# Mutating a helical minibinder against a Vibrio porin family protein

A tryptophan in a loop is the landmark of this site on a porin family protein from Vibrio, offering a binder both a broad aromatic ring and a backbone to hydrogen bond with. The binder is a 75-residue miniprotein that meets the target with two helices. All structures and outcomes here come from computation, not from measurement.

Target sequence: MKKITLWSLAIICLLPALSYAQPISSTAGISYEFSTIKVGNTNTHVNGPRFQASAELPWGNIKGVAATLSDNSVDYSYYTLAVEKPIPIKTSNFYISPEAGITYADYTYNSYSKSDFGPEVGMSIGYIINEKLQVQSNYNHLFAMKSSQVNLEEDSVSLGVKYRFN

Starting binder sequence: DEKEKKREEAIASINALNETASNALSLAAYFKKLADDDDDDDSDEYKKIAEFLIVSASFLKSAAQGIQYEIKLDQ

Backbone model:
């Protein structure tokens, strides 16, 4: 609980400061995520809520993500800072949005606990309902970066909604 | 004309990414100071947040460089 508050505060403080410095749109979103986590040779399936916020720049967006996922025995939380570039699909309300970023992930299974940093890549497909509201599906992959003996990798899909504040 | 507008938007985004990276480094310094002043349970977490912000700043600078390179290829 305290850990999630500290990380979320750090990310939120970073993103709103950019939005205030430039008169650009901000978004916030909530989604549900299904994820497969690989730790060493073990695969674990977790799911849970995913929250995002972004600052929309002329070229693309800076996005923050926080998620808390679990199953019966595993708790998995992650925090991401990413850059994404939404690309509209002509003559439609759909867009695709490739992204790349850095993730900090925290994996807990009973007494075993592992934290790691890693680069992530992803692709989103979104549908613009109106100027305020969108539906978005996301696929993300987290690469193992710091561990040479026990790797932490993740593949995830999520579906949710986004709201634009300006 | 359209190419020029895209270039101006890319330059503005490069500046925003570099500014965000600078802000992330400042925020990382703040969390490092909290970690040094707080020698208890939260100190380790403050250090992790600071490290994340430093790595994130490097990533944002690299993204800005990538956009800069994209502009050069379109010249």
């Amino acid at each position: 609980m305290k850990k999630i508050t500290l990380w979320s505060l750090a990310i939120i403080c970073l993103l709103p400061a950019l939005s205030y410095a430039q008169p650009i749109s901000s978004t916030a979103g909530i989604s549900y995520e299904f994820s497969t986590i690989k730790v060493g040779n073990t695969n674990t399936h977790v799911n849970g809520p995913r929250f995002q916020a972004s600052a929309e720049l002329p070229w693309g967006n800076i996005k923050g993500v926080a998620a808390t996922l679990s199953d019966n025995s595993v708790d998995y939380s992650y925090y991401t800072l990413a850059v994404e570039k939404p690309i509209p699909i002509k003559t439609s309300n759909f867009y695709i949005s490739p992204e790349a970023g850095i993730t900090y992930a925290d994996y807990t299974y009973n007494s075993y606990s592992k934290s790691d940093f890693g680069p992530e890549v992803g692709m989103s497909i979104g549908y613009i309902i109106n100027e305020k509201l969108q539906v978005q599906s996301n696929y993300n992959h987290l690469f193992a970066m710091k561990s040479s003996q026990v790797n932490l990798e993740e593949d995830s899909v999520s579906l949710g909604v986004k709201y634009r504040f300006n | 004309d359209e190419k020029e507008k895209k270039r101006e938007e890319a330059i503005a985004s490069i500046n925003a990414l570099n500014e965000t990276a600078s802000n992330a480094l400042s925020l990382a310094a703040y969390f490092k100071k909290l970690a040094d002043d707080d020698d208890d349970d939260d100190s380790d977490e403050y250090k992790k947040i600071a490290e994340f912000l430093i790595v994130s700043a490097s990533f944002l600078k690299s993204a800005a460089q990538g956009i800069q390179y994209e502009i050069k290829l379109d010249q």

That tryptophan is the target's W59. Binder helix 1 runs from the target's P58 and W59, past its strand residues L57 and I62, to its helical A10 and L14. Binder helix 2 covers target L6 and W7 and a strand surface that includes L81, V83, I102 and F117, then reaches W59. Each design is built from, and compared with, the best one so far, called the incumbent.

## A to I at position 12

As a result of changing A to I at position 12, predicted affinity toward the target is gained. The alanine, on helix 1, only grazes target Q22, whereas isoleucine rests against target P58. The larger branched side chain probably helps by reaching the nonpolar proline ring. This design becomes the incumbent.

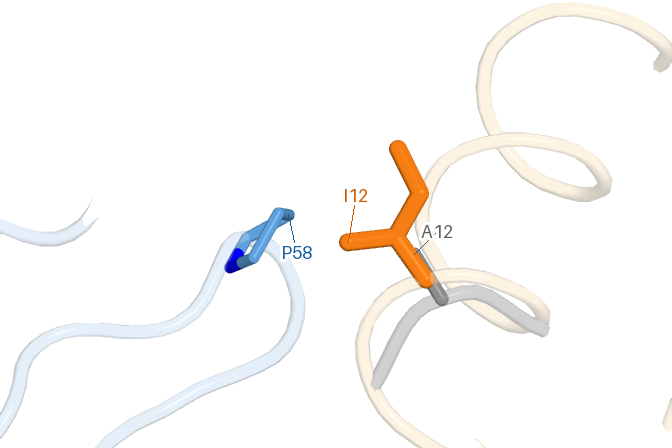
A to I at position 12 beside target P58, with the old side chain gray, the new one orange and the target's residues blue. The close-ups each come from a single predicted structure, whose polar contacts are dashed; the text counts only contacts that most of the models share.

## S to T at position 13 and L to V at position 27

Think of S to T at position 13 with L to V at position 27 as a downgrade to predicted binding. Threonine keeps the serine's contacts with target L57 and W59, including the hydrogen bond to the W59 backbone. The shorter valine gives up the leucine's contact with target A10 and only brushes L14. Elsewhere, binder T20 loses target I62 and binder F52 loses target L81. The contacts cast more suspicion on valine, but this design does not separate the mutations, and neither is kept.

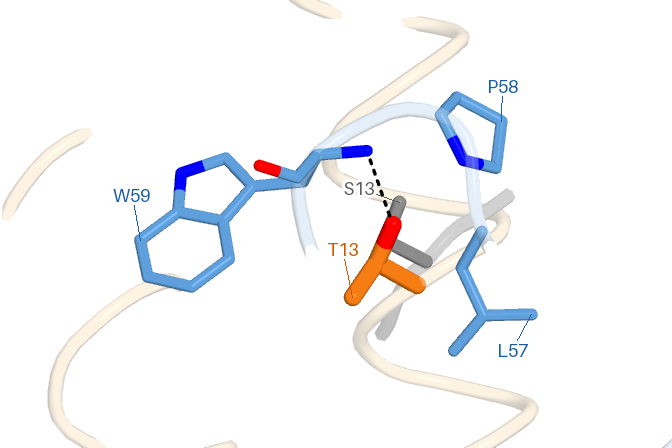
S to T at position 13, with target L57, P58 and W59.

## S to I at position 13

In simulations of the complex, the variant with S to I at position 13 is predicted to bind far less favorably than the incumbent. The serine lies against target L57 and W59 and hydrogen bonds to the loop backbone. The variant cannot be placed reliably, so its contacts are unknown. Isoleucine has no hydroxyl and adds bulk, and either difference could matter this close to the loop. Serine stays.

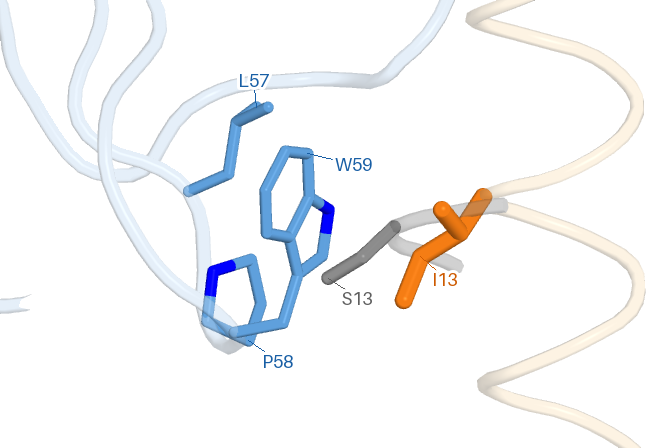
S to I at position 13, with target L57, P58 and W59.

## S to F at position 13 and F to L at position 52

With S to F at position 13 and F to L at position 52, the binder is predicted to grip the target much worse. No dependable model of the complex emerges. The first mutation replaces the hydroxyl that bonds to target W59 with a large ring. The second removes a ring that spans target W7, Y79, T80, L81, I102, Y104 and F117, a surface leucine is unlikely to cover as fully. Either could be responsible, and both are dropped.

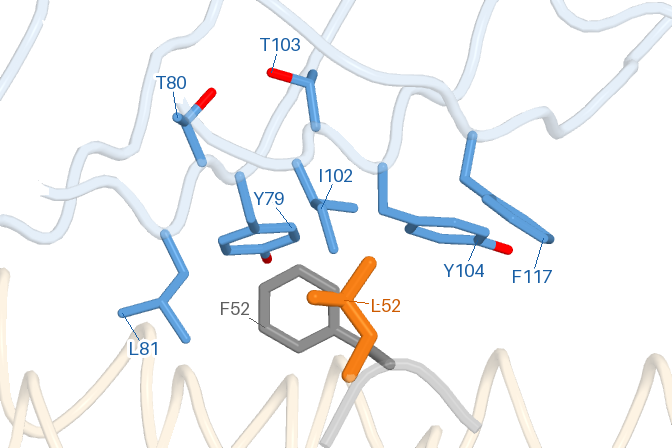
F to L at position 52, among target Y79, L81, I102, Y104 and F117.

## N to R at position 23 and V to L at position 55

Upon changing N to R at position 23 and V to L at position 55, the complex is predicted to form more readily. The asparagine hardly reaches target L14 and A17, while arginine lies along L14 and hydrogen bonds to the backbone of target L15. On helix 2, leucine keeps the valine's contact with target I102 and extends to F117. Both longer side chains plausibly close gaps, though their separate contributions are unknown. The pair is carried forward in the new incumbent.

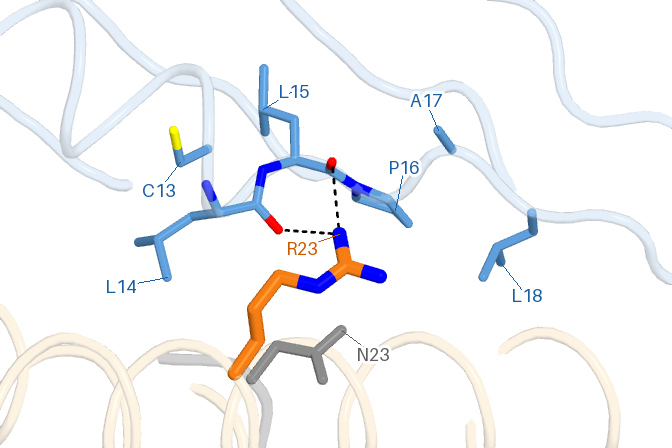
N to R at position 23, alongside target residues C13 through L18.

## L to R at position 60

Once L to R at position 60 is introduced, the design becomes a much weaker binder in the prediction. The leucine sits against target L81, and the arginine variant has no trustworthy placement. A likely reason is the cost of taking a charged group out of water and setting it on a hydrophobic strand surface. The incumbent stands.

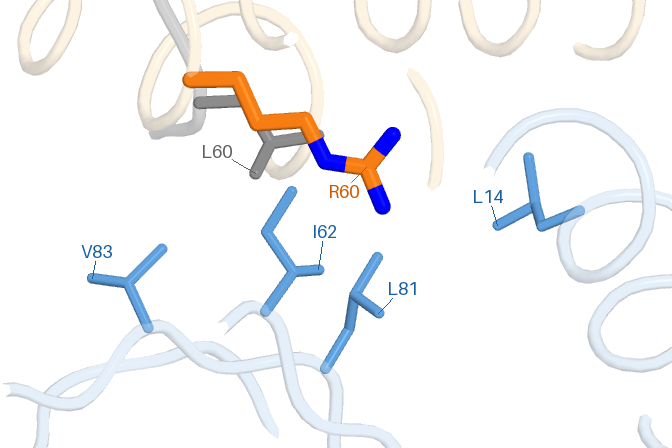
L to R at position 60, with target L14, I62, L81 and V83.

## E to L at position 19 and L to F at position 60

As a result of E to L at position 19 and L to F at position 60, predicted affinity is neither gained nor lost. The glutamate skims target L18 and Y20, and its replacement settles against target A21. Phenylalanine keeps the contact with target L81 and adds I62 and V83. Binder T20, R23 and F52 also pick up target L18, A17 and Y104, respectively. The contacts do not explain why this extra coverage brings no benefit, and neither mutation is kept.

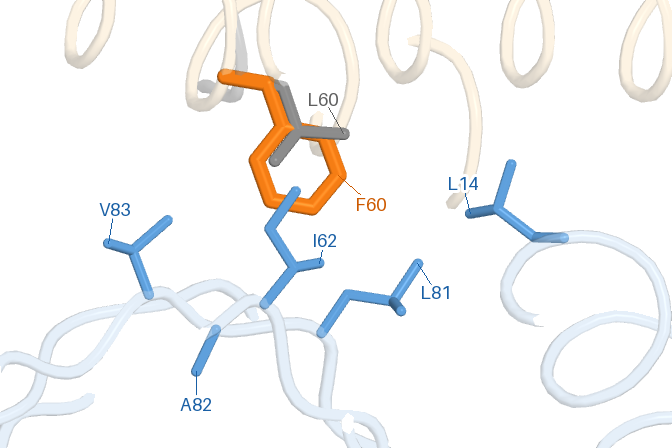
L to F at position 60, with target L14, I62, L81, A82 and V83.

## L to Q at position 60

Think of L to Q at position 60 as a large downgrade to computed binding. The leucine's steady contact with target L81 gives way to glancing ones with I62, L81, A82 and V83. Glutamine is uncharged and close to leucine in size, so polarity is the likely problem. That reading also fits the loss with arginine and the apparent tolerance of phenylalanine. Leucine stays.

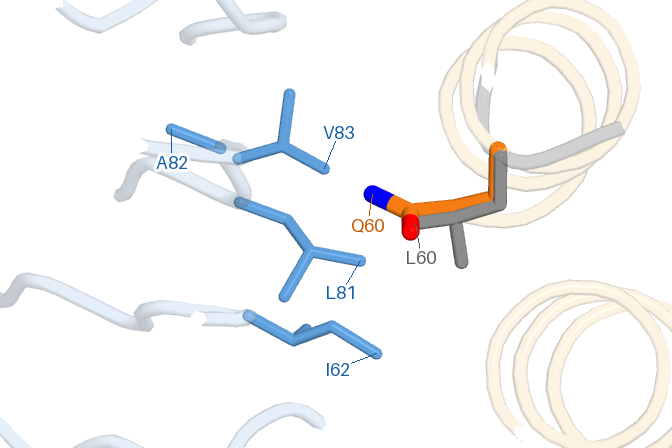
L to Q at position 60, with target I62, L81, A82 and V83.

## E to Y at position 9

In simulations, the variant with E to Y at position 9 is predicted to bind less favorably than the incumbent. Glutamate and tyrosine both lean on target P58, so the aromatic ring finds no new partner. The contacts leave the loss unexplained, and the glutamate is retained.

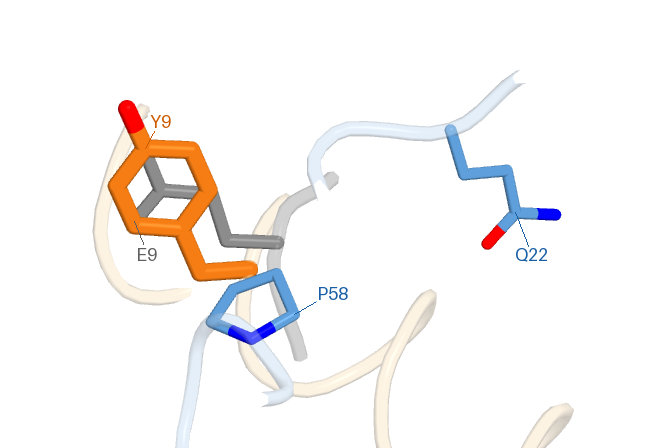
E to Y at position 9, near target Q22 and P58.

## L to F at position 17

With L to F at position 17, the binder is predicted to grip the target better. Leucine meets only target I62, whereas phenylalanine reaches L57, W59, I62 and V83. Binder L60 also gains target I62, while binder S13 loses target L57. The broad ring appears to fill a hydrophobic space between the loop and the strands that leucine only partly occupies. This design becomes the incumbent.

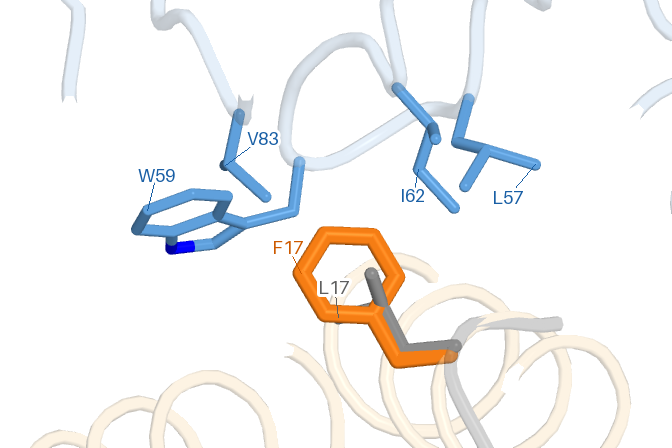
L to F at position 17, among target L57, W59, I62 and V83.

## S to G at position 56

Upon changing S to G at position 56, the modelled complex forms about as readily. Removing the side chain leaves only a faint contact with target L81, where serine has a steady one, and binder F52 gains target T103. The serine seems to contribute little, or the new contact offsets its loss. The incumbent is unchanged.

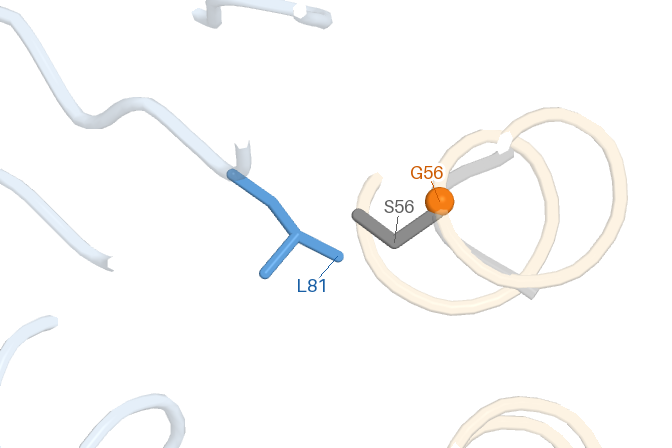
S to G at position 56, beside target L81.

## E to R at position 51

Once E to R at position 51 is introduced, the binder is expected to be neither tighter nor weaker. Both side chains lie against target F117. Because reversing the charge makes little difference, the contact probably relies on the nonpolar stem that both residues have. The mutation is not adopted.

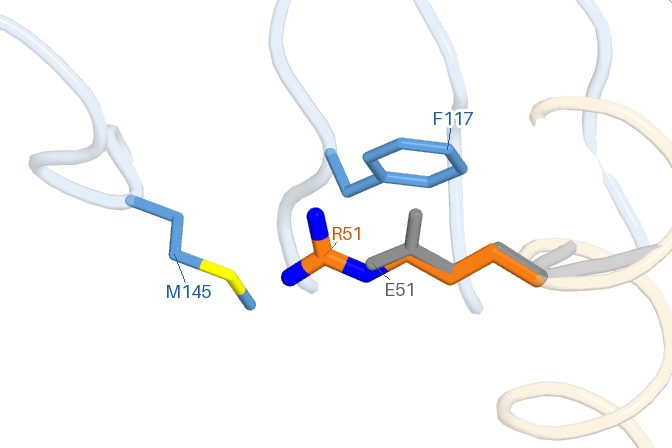
E to R at position 51, with target F117 and M145.

## S to T at position 13 and Q to E at position 65

As a result of S to T at position 13 and Q to E at position 65, computed affinity is neither gained nor lost. Threonine preserves the contact and backbone hydrogen bond with target W59 and adds L57. Binder K6 and A10 gain contacts with W59, including a backbone hydrogen bond for K6, while binder E70 loses its bond to that residue. Position 65 makes no lasting contact in either form.

Neither mutation is kept. Threonine's apparent tolerance here points to valine at position 27 as the cause of the earlier loss, although the incumbent has changed in between.

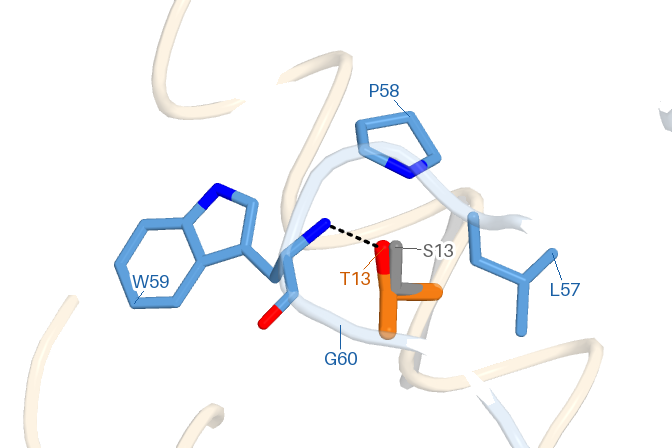
S to T at position 13, with target L57, P58, W59 and G60.

## I to L at position 67

Think of I to L at position 67 as a neutral mutation for predicted binding. Either isomer rests against target W59, which suggests that the exact branching matters little here. Binder E70 again loses its hydrogen bond to W59 with no evident cost. Isoleucine stays.

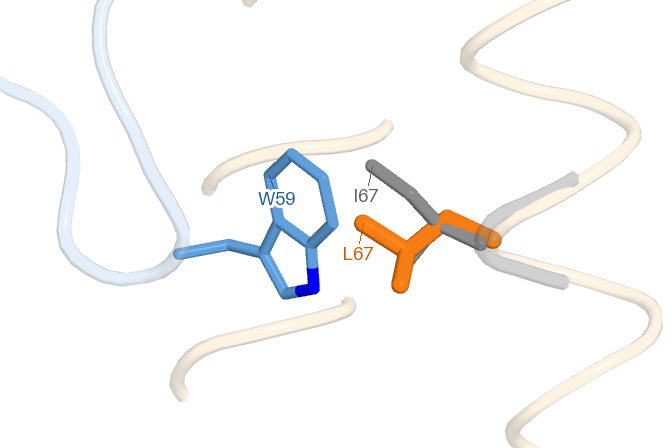
I to L at position 67, beside target W59.

## R to Q at position 23 and F to M at position 59

In simulations, the variant with R to Q at position 23 and F to M at position 59 is predicted to bind less favorably than the incumbent. Glutamine still meets target L14 and A17 but lacks the arginine's backbone hydrogen bond, which in this incumbent goes to target C13. Methionine keeps target A82, G101 and I102 and gains L81, but gives up V83 and A100.

Helix 1 contacts change too: binder I12 loses target P58, and binder T20 and A24 lose target L14. New contacts from binder K6 and A10 to target W59, and a hydrogen bond from binder K48 to target S115, do not make up the difference. The missing backbone bond, the missing flat ring or both may be to blame, and the pair is discarded.

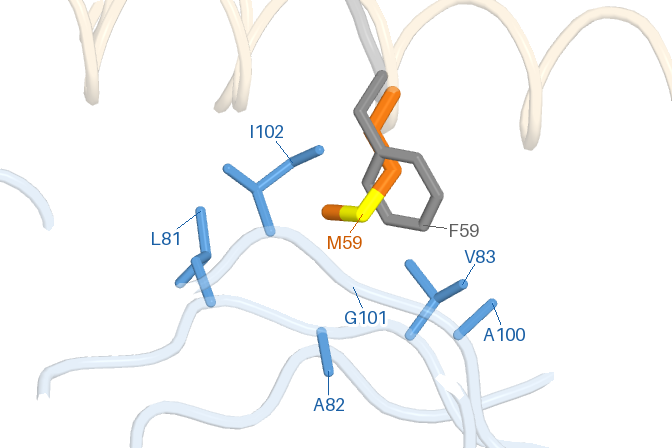
F to M at position 59, over target L81, A82, V83, A100, G101 and I102.

## Q to L at position 68

With Q to L at position 68, the modelled binder grips the target about the same. Neither side chain consistently reaches the target, so the added hydrophobic surface presumably has nothing to cover. Binder R23 loses its hydrogen bond to the target C13 backbone without apparent penalty. The incumbent stands.

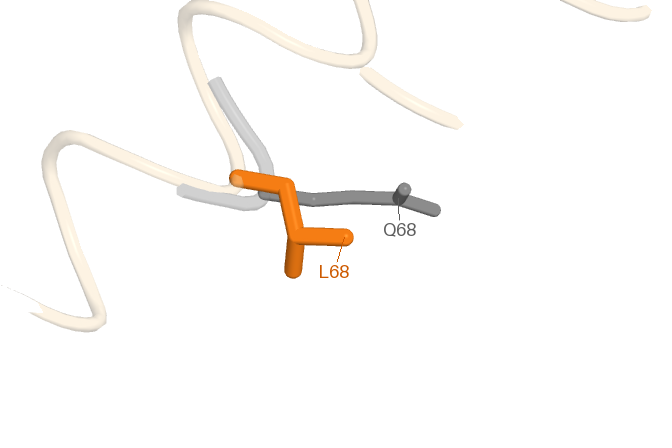
Q to L at position 68, with no target residue close enough to draw.

## I to N at position 12

Upon changing I to N at position 12, the complex is predicted to form far less readily. The incumbent's isoleucine lies against target Q22 and P58, while the variant yields no reliable arrangement to inspect. Asparagine is similar in size but polar. Together with isoleucine's advantage over alanine, this suggests that the position needs nonpolar bulk. Isoleucine stays.

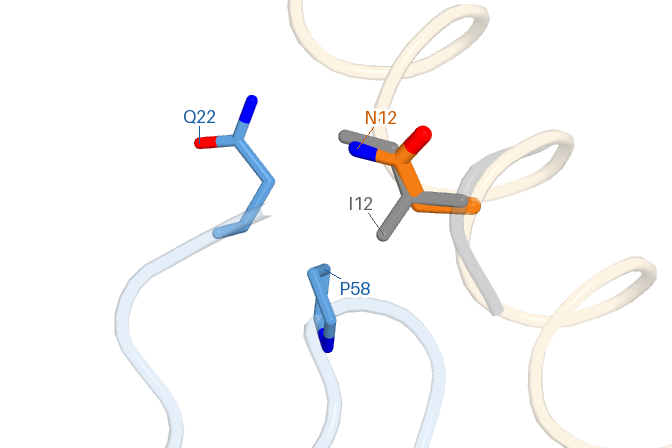
I to N at position 12, laid onto the earlier design's pose, with target Q22 and P58.

## I to R at position 54

Once I to R at position 54 is introduced, the binder is predicted to be neither tighter nor weaker. Neither residue holds a contact with the target, which probably explains why arginine is tolerated here and not at position 60. The bond from binder R23 to the target C13 backbone disappears again, so it seems dispensable on its own. The mutation is not kept.

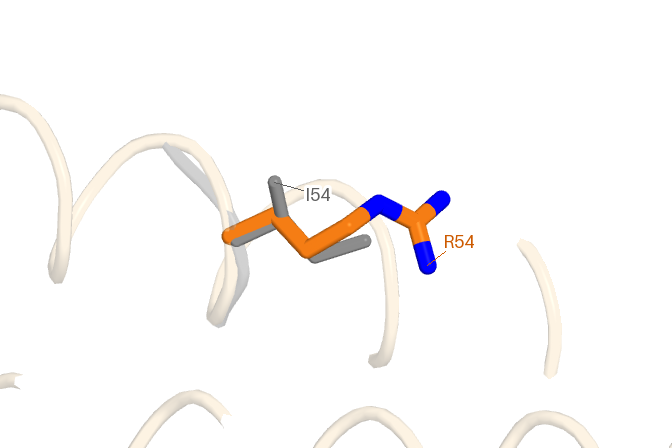
I to R at position 54, with no target residue near enough to show.

## The resulting binder

The best design overall carries A to I at position 12, L to F at position 17, N to R at position 23 and V to L at position 55. It is predicted to bind far better than the starting binder, and its interface is modelled with confidence.

Final binder sequence: DEKEKKREEAIISINAFNETASRALSLAAYFKKLADDDDDDDSDEYKKIAEFLILSASFLKSAAQGIQYEIKLDQ

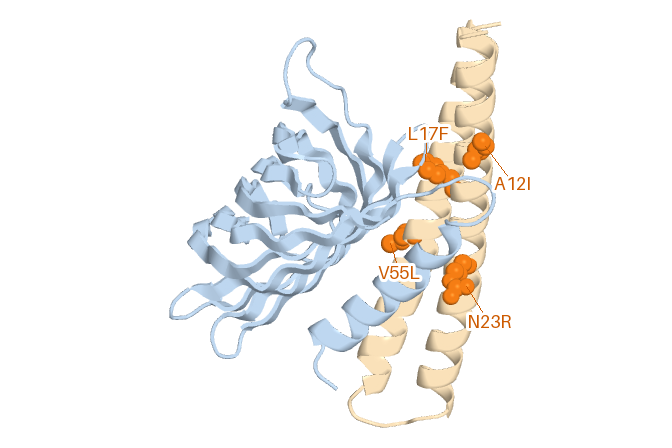
The whole final complex, with the target pale blue, the binder pale orange and the side chains that differ from the start as orange spheres.

## What this target wants from a binder

The predictions favor nonpolar side chains large enough to reach the target's hydrophobic surface. On binder helix 1, that means isoleucine at position 12 against target P58, and phenylalanine at position 17 among target L57, W59, I62 and V83. Between them, position 13 appears to need a small hydroxyl residue, serine or probably threonine, to bond with the target W59 backbone. Arginine at binder position 23 and leucine at 27 are favored along the target's helix, though both are tested only alongside other mutations.

On binder helix 2, the predictions favor a hydrophobic residue at position 60 against target L81. Binder F52 and F59 spread across the strands and binder L55 reaches target I102 and F117, all worth keeping on the evidence of paired mutations.

The clearest things to avoid are polar residues at binder positions 12 and 60 and bulky nonpolar ones at position 13, with a smaller predicted penalty for tyrosine at position 9. The mutations tried at positions 51, 54, 56, 67 and 68 leave predicted binding about the same, as do the pairs involving positions 19 and 65, and extra contacts alone do not guarantee a gain.